Substitutions in a nanobody directed at a DUF4275 family protein

The target was a DUF4275 family protein from an unclassified Exiguobacterium.

Target sequence: MEQLIRQLTFKRVGVTLVESGGRLLRERWRNTFLDEGRQVRPFLWEQLLESDVKGTKADDAFNRAKTWKCYLFFESSTDIAILDFSQSKLVKRSDFVVWESEYADLYIVDEHMTWTYVVPHEQEYGPYFIKRIKGEPK

Starting nanobody, numbered sequentially along the chain: QVQLQESGGGLVQAGGSLRLSCAASGSTSGISVMGWYRQAPGKQRELVAVIDSGLILYADSVKGRFTISRDNAKNTVYLQMDSLRPEDTAVYYCNAAGSSYDGESYWGQGTQVTVSS

Co-folded model of the target and the binder:
């Protein structure tokens, strides 16, 4: 995770590491953004419902939505981080691309889980930006 | 540097309650998250509970019995432990983490909790 921290810190993103919280945060994310009754796919990002907000549009949407407190978790690692974008520069997908496979698929969510920004390790997919549907009970 | 001091451990009968406290001192302005971990003999350290202003996580084994809370003015985190069971017997460690490039994390020395049947 050291490479990712350096990349984010260069963009003036505050990063706070939290040991072993990833499974619990992932379950909250699944309950918020995945549709029940969908078939389980290998990766969480493959299970997301249709979104037209992808690629550079997803980066733009994320830059408008990011706040002083966001949560970061991974597909493969149980590590999590708390991210503070309040003083940050604009970010884009390349700021989240790392060589370490444990951290290559990542998920960012706001404090209240109203949106998520998703970066798959496979360059031909994503990033995705998805809002929770307005008025849906959670 | 940040120092963490746990208190409130001890011996209690099953079904009883304890309240752990952890006070942070030193250069505390950078601390954003605090939590409790525990380690039983011969086992790996495990998450018990973590708190920041928008995130509270509990291990499944303690959910509904333990409550984490924080007094930000005192830089103190609490763990209220109710309905204690013998399997809760462990050394409980306070953890505090701040935002930094080096991923600074601070640990207390631990407080023993022993639950007798």
């Amino acid at each position: 995770m050291e490479q990712l921290i350096r990349q984010l810190t260069f963009k003036r993103v505050g990063v706070t590491l939290v040991e072993s919280g990833g499974r619990l945060l992932r379950e909250r994310w699944r309950n918020t953004f995945l549709d029940e009754g969908r078939q389980v796919r290998p990766f969480l990002w493959e299970q997301l419902l249709e979104s037209d907000v992808k690629g550079t549009k997803a980066d733009d949407a994320f830059n408008r939505a990011k706040t002083w407190k966001c949560y970061l978790f991974f597909e493969s690692s149980t590590d999590i981080a708390i991210l503070d974008f309040s003083q940050s520069k604009l970010v884009k997908r390349s700021d989240f691309v790392v060589w370490e496979s444990e951290y290559a698929d990542l998920y960012i969510v706001d404090e209240h889980m109203t949106w998520t920004y998703v970066v798959p390790h496979e360059q031909e997919y994503g990033p995705y930006f998805i809002k929770r549907i307005k008025g849906e009970p959670k | 540097q940040v120092q963490l001091q746990e208190s409130g451990g001890g011996l209690v009968q099953a079904g009883g309650s304890l309240r752990l406290s952890c006070a942070a001192s030193g250069s505390t302005s950078g601390i954003s998250v605090m939590g409790w971990y525990r380690q039983a003999p011969g086992k790996q350290r495990e998450l018990v509970a973590v708190i920041d202003s928008g995130l509270i996580l509990y291990a499944d084994s303690v959910k509904g019995r333990f409550t984490i809370s924080r007094d930000n003015a005192k830089n103190t985190v609490y763990l209220q432990m109710d309905s204690l069971r013998p399997e809760d017997t462990a050394v409980y460690y306070c953890n505090a983490a701040g935002s930094s490039y080096d991923g600074e994390s601070y640990w207390g020395q631990g407080t023993q909790v022993t639950v007798s049947s």

All structures and binding outcomes here come from computation rather than experiment.

For S53G+S99Y, predicted binding was weaker than for the parent, the starting nanobody. In the parent, CDR2 Ser53 hydrogen-bonded to target Lys69, and the backbone of CDR3 Ser99 to target Thr16. Glycine removed a hydroxyl and added flexibility, while tyrosine put a large ring beside a target strand. Either could have been costly, but the mutant had no reliable modelled placement from which to judge.

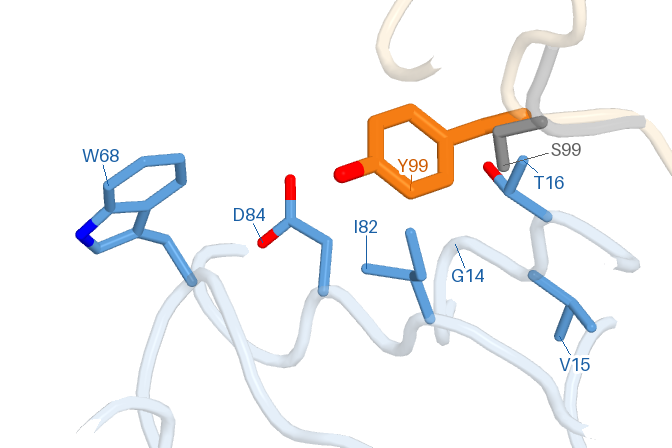
S99Y near target Val15, Thr16, Trp68 and Ile82, with the old side chain gray, the new one orange and the target's residues blue. Each close-up shows one of several predicted models, with close polar atoms joined by dashes; some don't hold up in repeat predictions, and the text doesn't count them.

With D52S+L57R in place, the target was predicted to be engaged far less well than by the parent. Asp52 of CDR2 had formed a salt bridge with target Lys69 and a hydrogen bond with Tyr71, while binder Leu57 lay against target Gly21 and Leu24. The mutant's pose was uncertain. Serine could not supply a negative charge, and arginine brought a positive one to a nonpolar contact, so both were plausible liabilities.

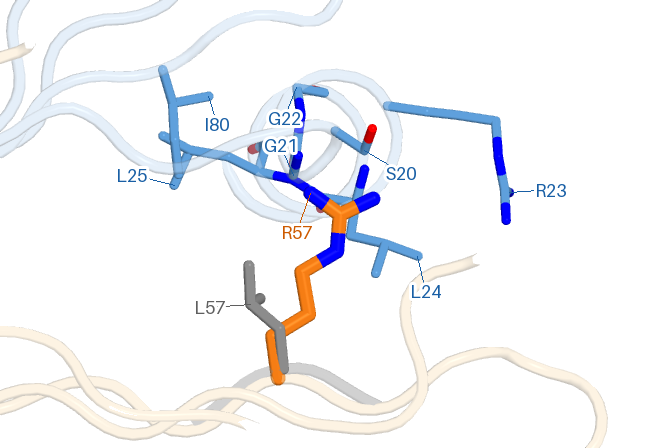
L57R overlaid on the parent's pose, near target Gly21, Arg23 and Leu24.

G54V appeared to hurt predicted binding. Gly54 of CDR2 had used its backbone to hydrogen-bond with Glu111 in a target loop, and no dependable pose emerged with valine. A branched hydrocarbon has nothing to offer a carboxylate, and it may have disturbed the backbone bond without replacing it.

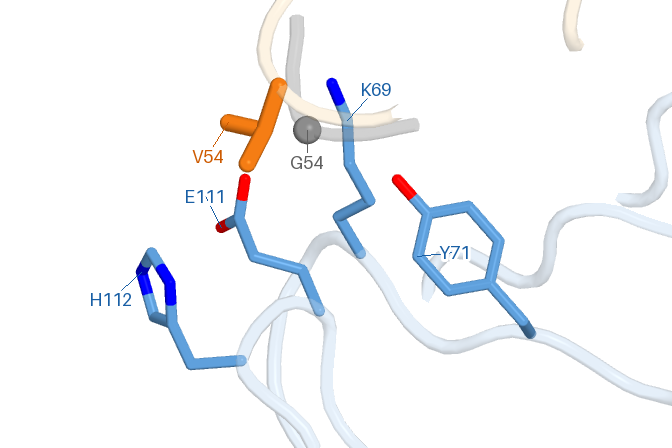
G54V beside target Lys69, Tyr71, Glu111 and His112.

Computed binding for L55D+Y101N fell far below the parent's. Leu55 of CDR2 had rested on target Tyr71, and Tyr101 of CDR3 on Thr9 in a target helix. Both substitutions exchanged a sizeable packing surface for a smaller polar group. That probably mattered, although the mutant could not be placed with confidence and the loss could not be apportioned.

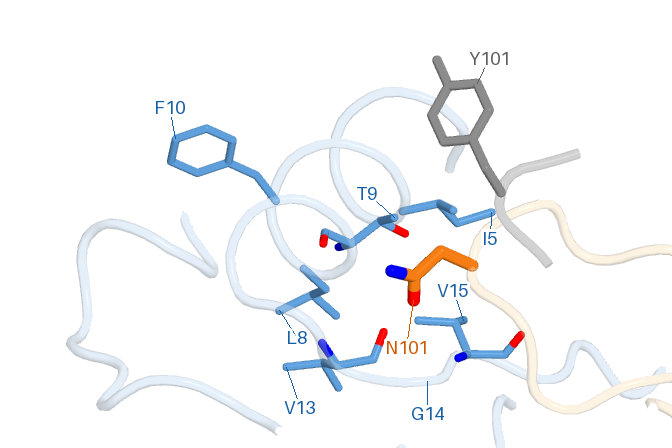
Y101N overlaid on the parent's pose, near target Thr9, Val13 and Gly14.

With L55Y alone, the nanobody was expected to engage the target much more poorly than the parent did. Tyrosine might in principle have stacked on target Tyr71, but leucine's contact gave way to an unresolved binding arrangement. The site may have suited a compact aliphatic group better than a long, rigid ring ending in a hydroxyl.

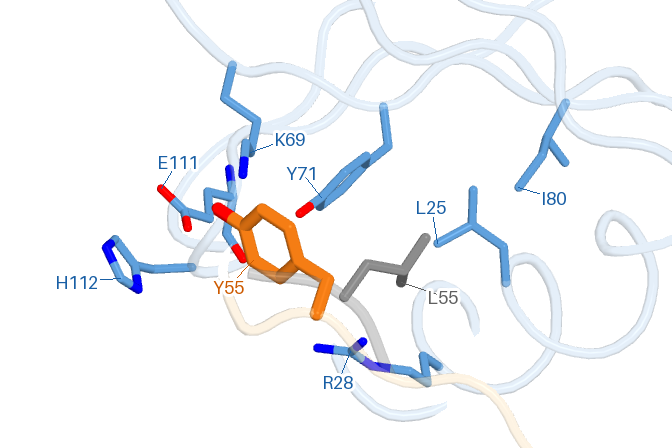
L55Y overlaid on the parent's pose, among target Leu25, Arg28, Tyr71 and Ile80.

L55D+Y58L seemed very harmful to predicted binding. Binder Tyr58, also in CDR2, had only grazed target Leu24, whereas Leu55 lay against Tyr71. The cost of burying a carboxylate against that ring was a likely explanation. There was no trustworthy pose to confirm it, however, and Tyr58 might also have supported the nanobody's own structure.

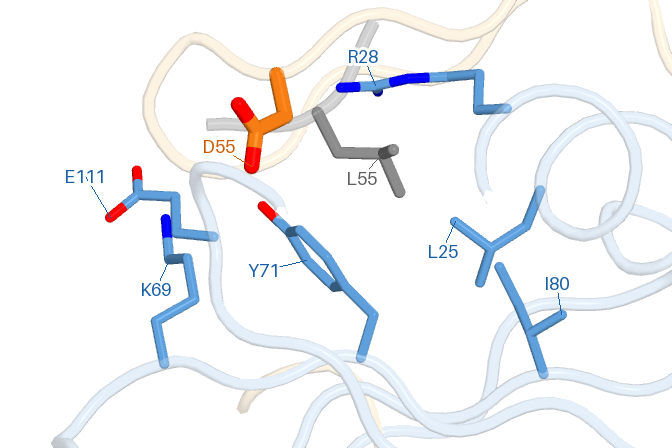
L55D overlaid on the parent's pose, near target Leu25, Tyr71 and Ile80.

The prediction for S53R+Y101N was weaker binding than the parent's. Arginine replaced the serine that had hydrogen-bonded to target Lys69, possibly setting like charges close together. Asparagine removed the ring that had covered target Thr9. The mutant's position on the target remained in doubt, and either change could have been responsible.

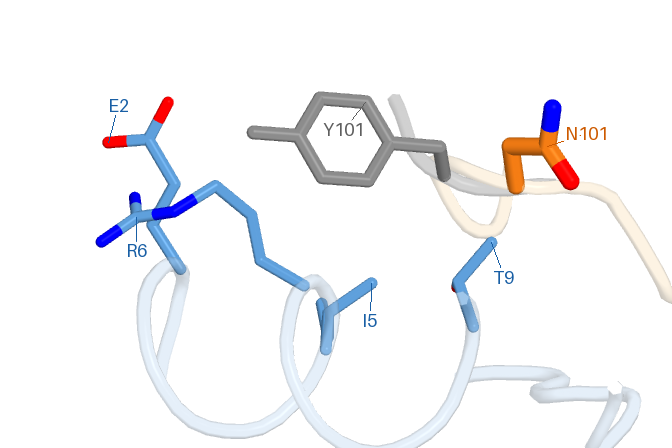
Y101N near target Glu2, Ile5, Arg6 and Thr9.

Carrying G54I, the nanobody engaged the target less well than the parent in the model. Glycine's backbone bond to target Glu111 could no longer be established, as no convincing pose was found. Isoleucine thus behaved like valine, again suggesting that purely nonpolar bulk was a poor match for this charged neighbor.

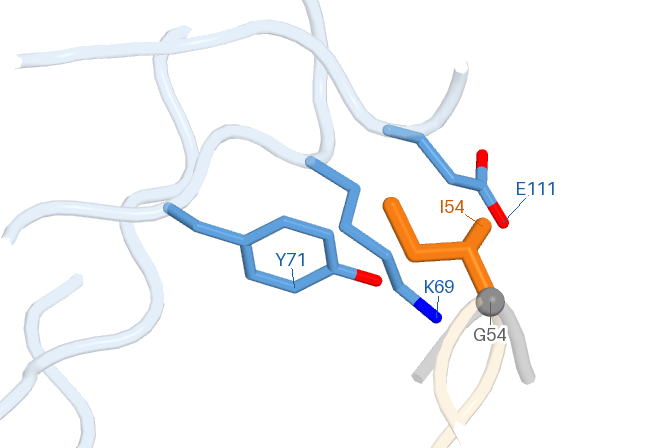
G54I overlaid on the parent's pose, beside target Lys69, Tyr71 and Glu111.

L57M+G103M looked unfavorable for predicted binding. Methionine kept position 57 hydrophobic, but its flexible, unbranched chain may have fitted target Gly21 and Leu24 less snugly than leucine. Gly103 of CDR3 had made no lasting contact, so any effect there may have come through loop shape. With the mutant's placement unsettled, the contacts did not explain the result.

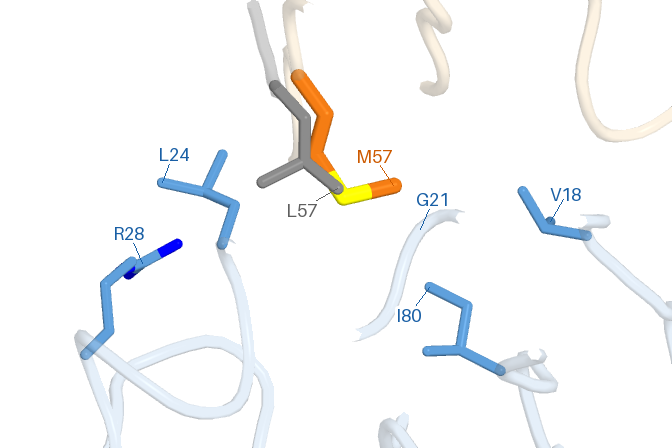
L57M near target Val18, Gly21, Leu24 and Ile80.

For D52E+S99A, modelled binding weakened relative to the parent, and no clear pose was obtained. Glutamate kept the charge of Asp52 but extended it by a methylene, which may have spoiled the simultaneous reach to target Lys69 and Tyr71. Alanine could in principle have kept the backbone bond from position 99 to target Thr16, though its effect was not tested separately.

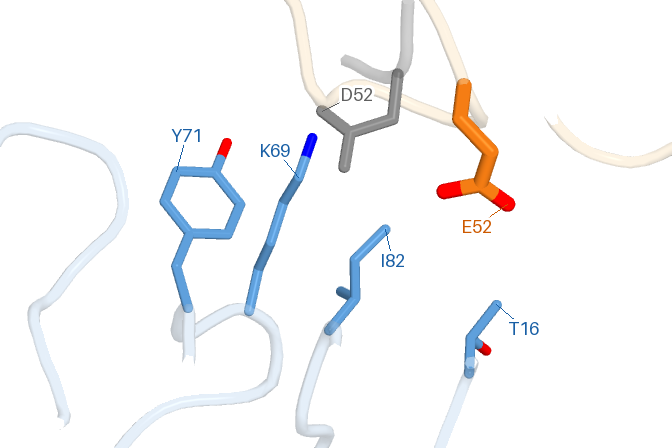
D52E near target Thr16, Lys69, Tyr71 and Ile82.

With G54T+S100H in place, the target was predicted to be engaged far better than by the parent. Where Gly54 had offered only a backbone bond, Thr54 both hydrogen-bonded to target Glu111 and packed against it. Threonine is close to valine in size and shape, so the contrast suggested that its hydroxyl, a good donor to a carboxylate, made the branch acceptable. His100 in CDR3 merely brushed target Val15, as Ser100 had. The contacts pointed to Thr54, but neither substitution was tested alone. Both were carried forward in the new parent.

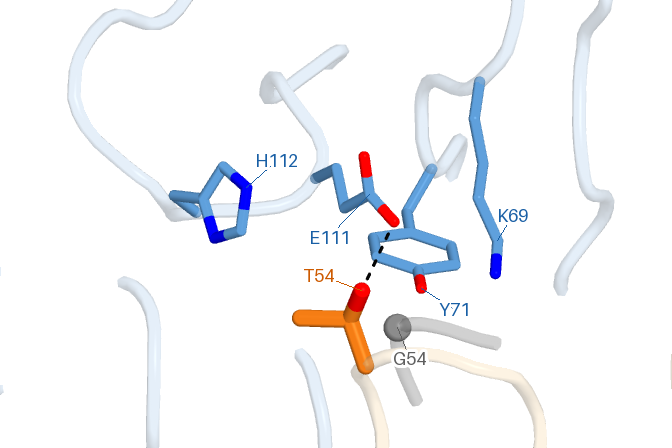
G54T beside target Lys69, Tyr71, Glu111 and His112.

S53A+G98N appeared to damage predicted binding severely relative to this new parent. Alanine lacked the hydroxyl with which Ser53 could bond to target Lys69. Gly98 of CDR3 had been in marginal contact with target Val15 and Thr16, and asparagine may have crowded that strand or bent the loop. No firm pose was available to distinguish these possibilities.

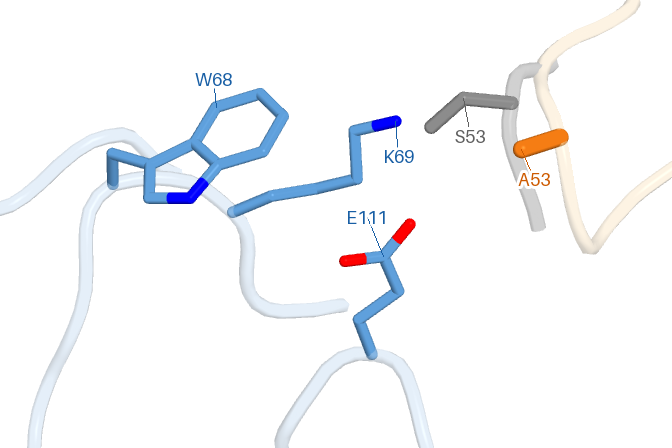
S53A near target Trp68, Lys69 and Glu111.

Computed binding for T54F was far weaker than the parent's. Threonine's hydrogen bond and packing with target Glu111 were exchanged for a large ring with no side-chain donor, and the mutant could not be reliably positioned. Together with valine and isoleucine, phenylalanine supported the inference that this site preferred a small residue able to hydrogen-bond.

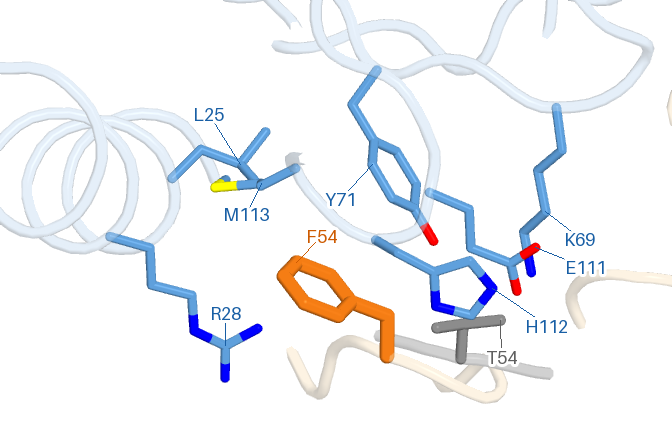
T54F among target Lys69, Tyr71, Glu111 and His112.

With L55F+Y101R, predicted engagement of the target was worse than the parent's. Phe55 kept the contact with target Tyr71 and also reached Leu25. In this parent, Tyr101 had lain across target Thr9, Arg12, Val13 and Gly14 and hydrogen-bonded to the backbone of Arg12, whereas Arg101 only skimmed Thr9 and Val15. The loss in CDR3 may have outweighed the extra packing in CDR2. Given the result with tyrosine at position 55, however, the phenylalanine ring could itself have been a burden.

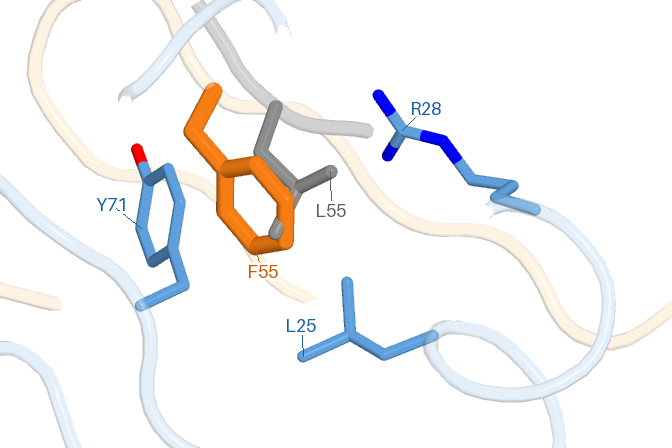
L55F beside target Leu25, Arg28 and Tyr71.

S32N seemed to help predicted binding. Ser32 of CDR1 had scarcely reached Thr16 on a target strand, but Asn32 packed against it and formed a hydrogen bond. The slightly longer side chain probably closed the gap, with an amide well suited to a polar partner. As the only change, it accounted for the gain, and it joined G54T+S100H in the parent.

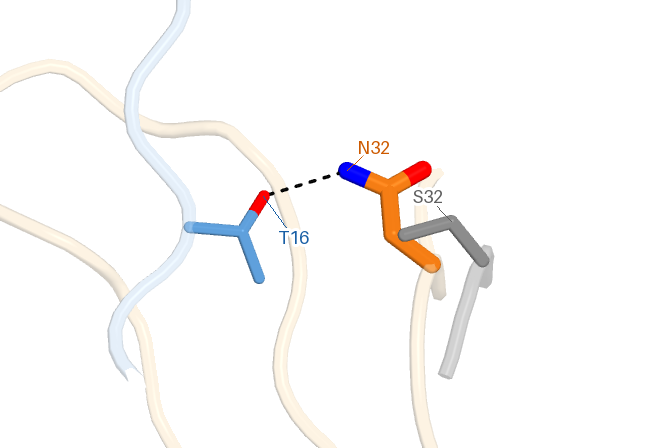
S32N beside target Thr16.

For D52Y+D102Y, predicted binding dropped far below the parent's. Tyr52 packed against target Tyr71 and Ile82, but the salt bridge to Lys69 and the hydrogen bond to Tyr71 were gone. Position 102 in CDR3 made no persistent contact with either side chain. Elsewhere, binder Ser53 gained packing on target Lys69 and a hydrogen bond to Glu111, while framework Trp107 lost its contact with target Glu19. The new contacts apparently could not replace the aspartate's polar pairing, although an indirect effect of D102Y remained possible.

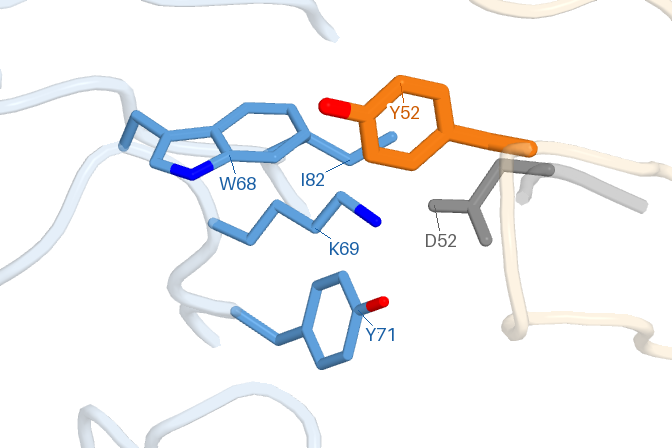
D52Y near target Trp68, Lys69, Tyr71 and Ile82.

The best design overall carried S32N+G54T+S100H. It had a confidently modelled interface and was predicted to bind far better than the starting nanobody.

Final sequence: QVQLQESGGGLVQAGGSLRLSCAASGSTSGINVMGWYRQAPGKQRELVAVIDSTLILYADSVKGRFTISRDNAKNTVYLQMDSLRPEDTAVYYCNAAGSHYDGESYWGQGTQVTVSS

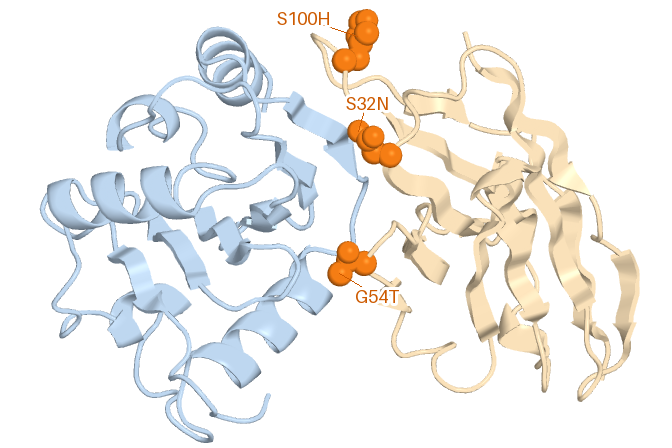
The whole final complex, with the target pale blue, the nanobody pale orange and the side chains that differ from the start as orange spheres.

The predictions favored a CDR2 that met the target's Lys69, Tyr71 and Glu111 with short polar side chains. Asp52 paired with Lys69 and Tyr71, Ser53 bonded to Lys69, and Thr54 bonded to Glu111. Beside them, medium-sized aliphatic residues were preferred, with Leu55 on target Tyr71 and Leu57 on target Leu24. Outside CDR2, the models favored the amide of Asn32 at target Thr16 and the ring of Tyr101 over target Thr9. His100 was retained without a demonstrated role.

Other modelled contacts were never varied, so their importance was untested. Binder Val33 and Val50 covered target Val18, with Val33 also reaching Ile82. Binder Leu47 met target Ser20, and the backbone of Ile56 bonded to target Arg28. Framework Tyr37, Arg45 and Trp107 gathered around target Glu19, and binder Asp60 formed a salt bridge with target Arg23.

The clearest things to avoid, according to the predictions, were hydrophobic side chains at binder position 54 and tyrosine at 55, each tested alone. Paired substitutions also argued, less directly, against changing the charge or length of Asp52, replacing Ser53 or Leu57, putting an acid at 55 or giving up the ring at 101. Overall, the models favored keeping the existing salt bridges and leucine packing, and adding modest hydrogen-bonding side chains where a polar target residue was already within reach.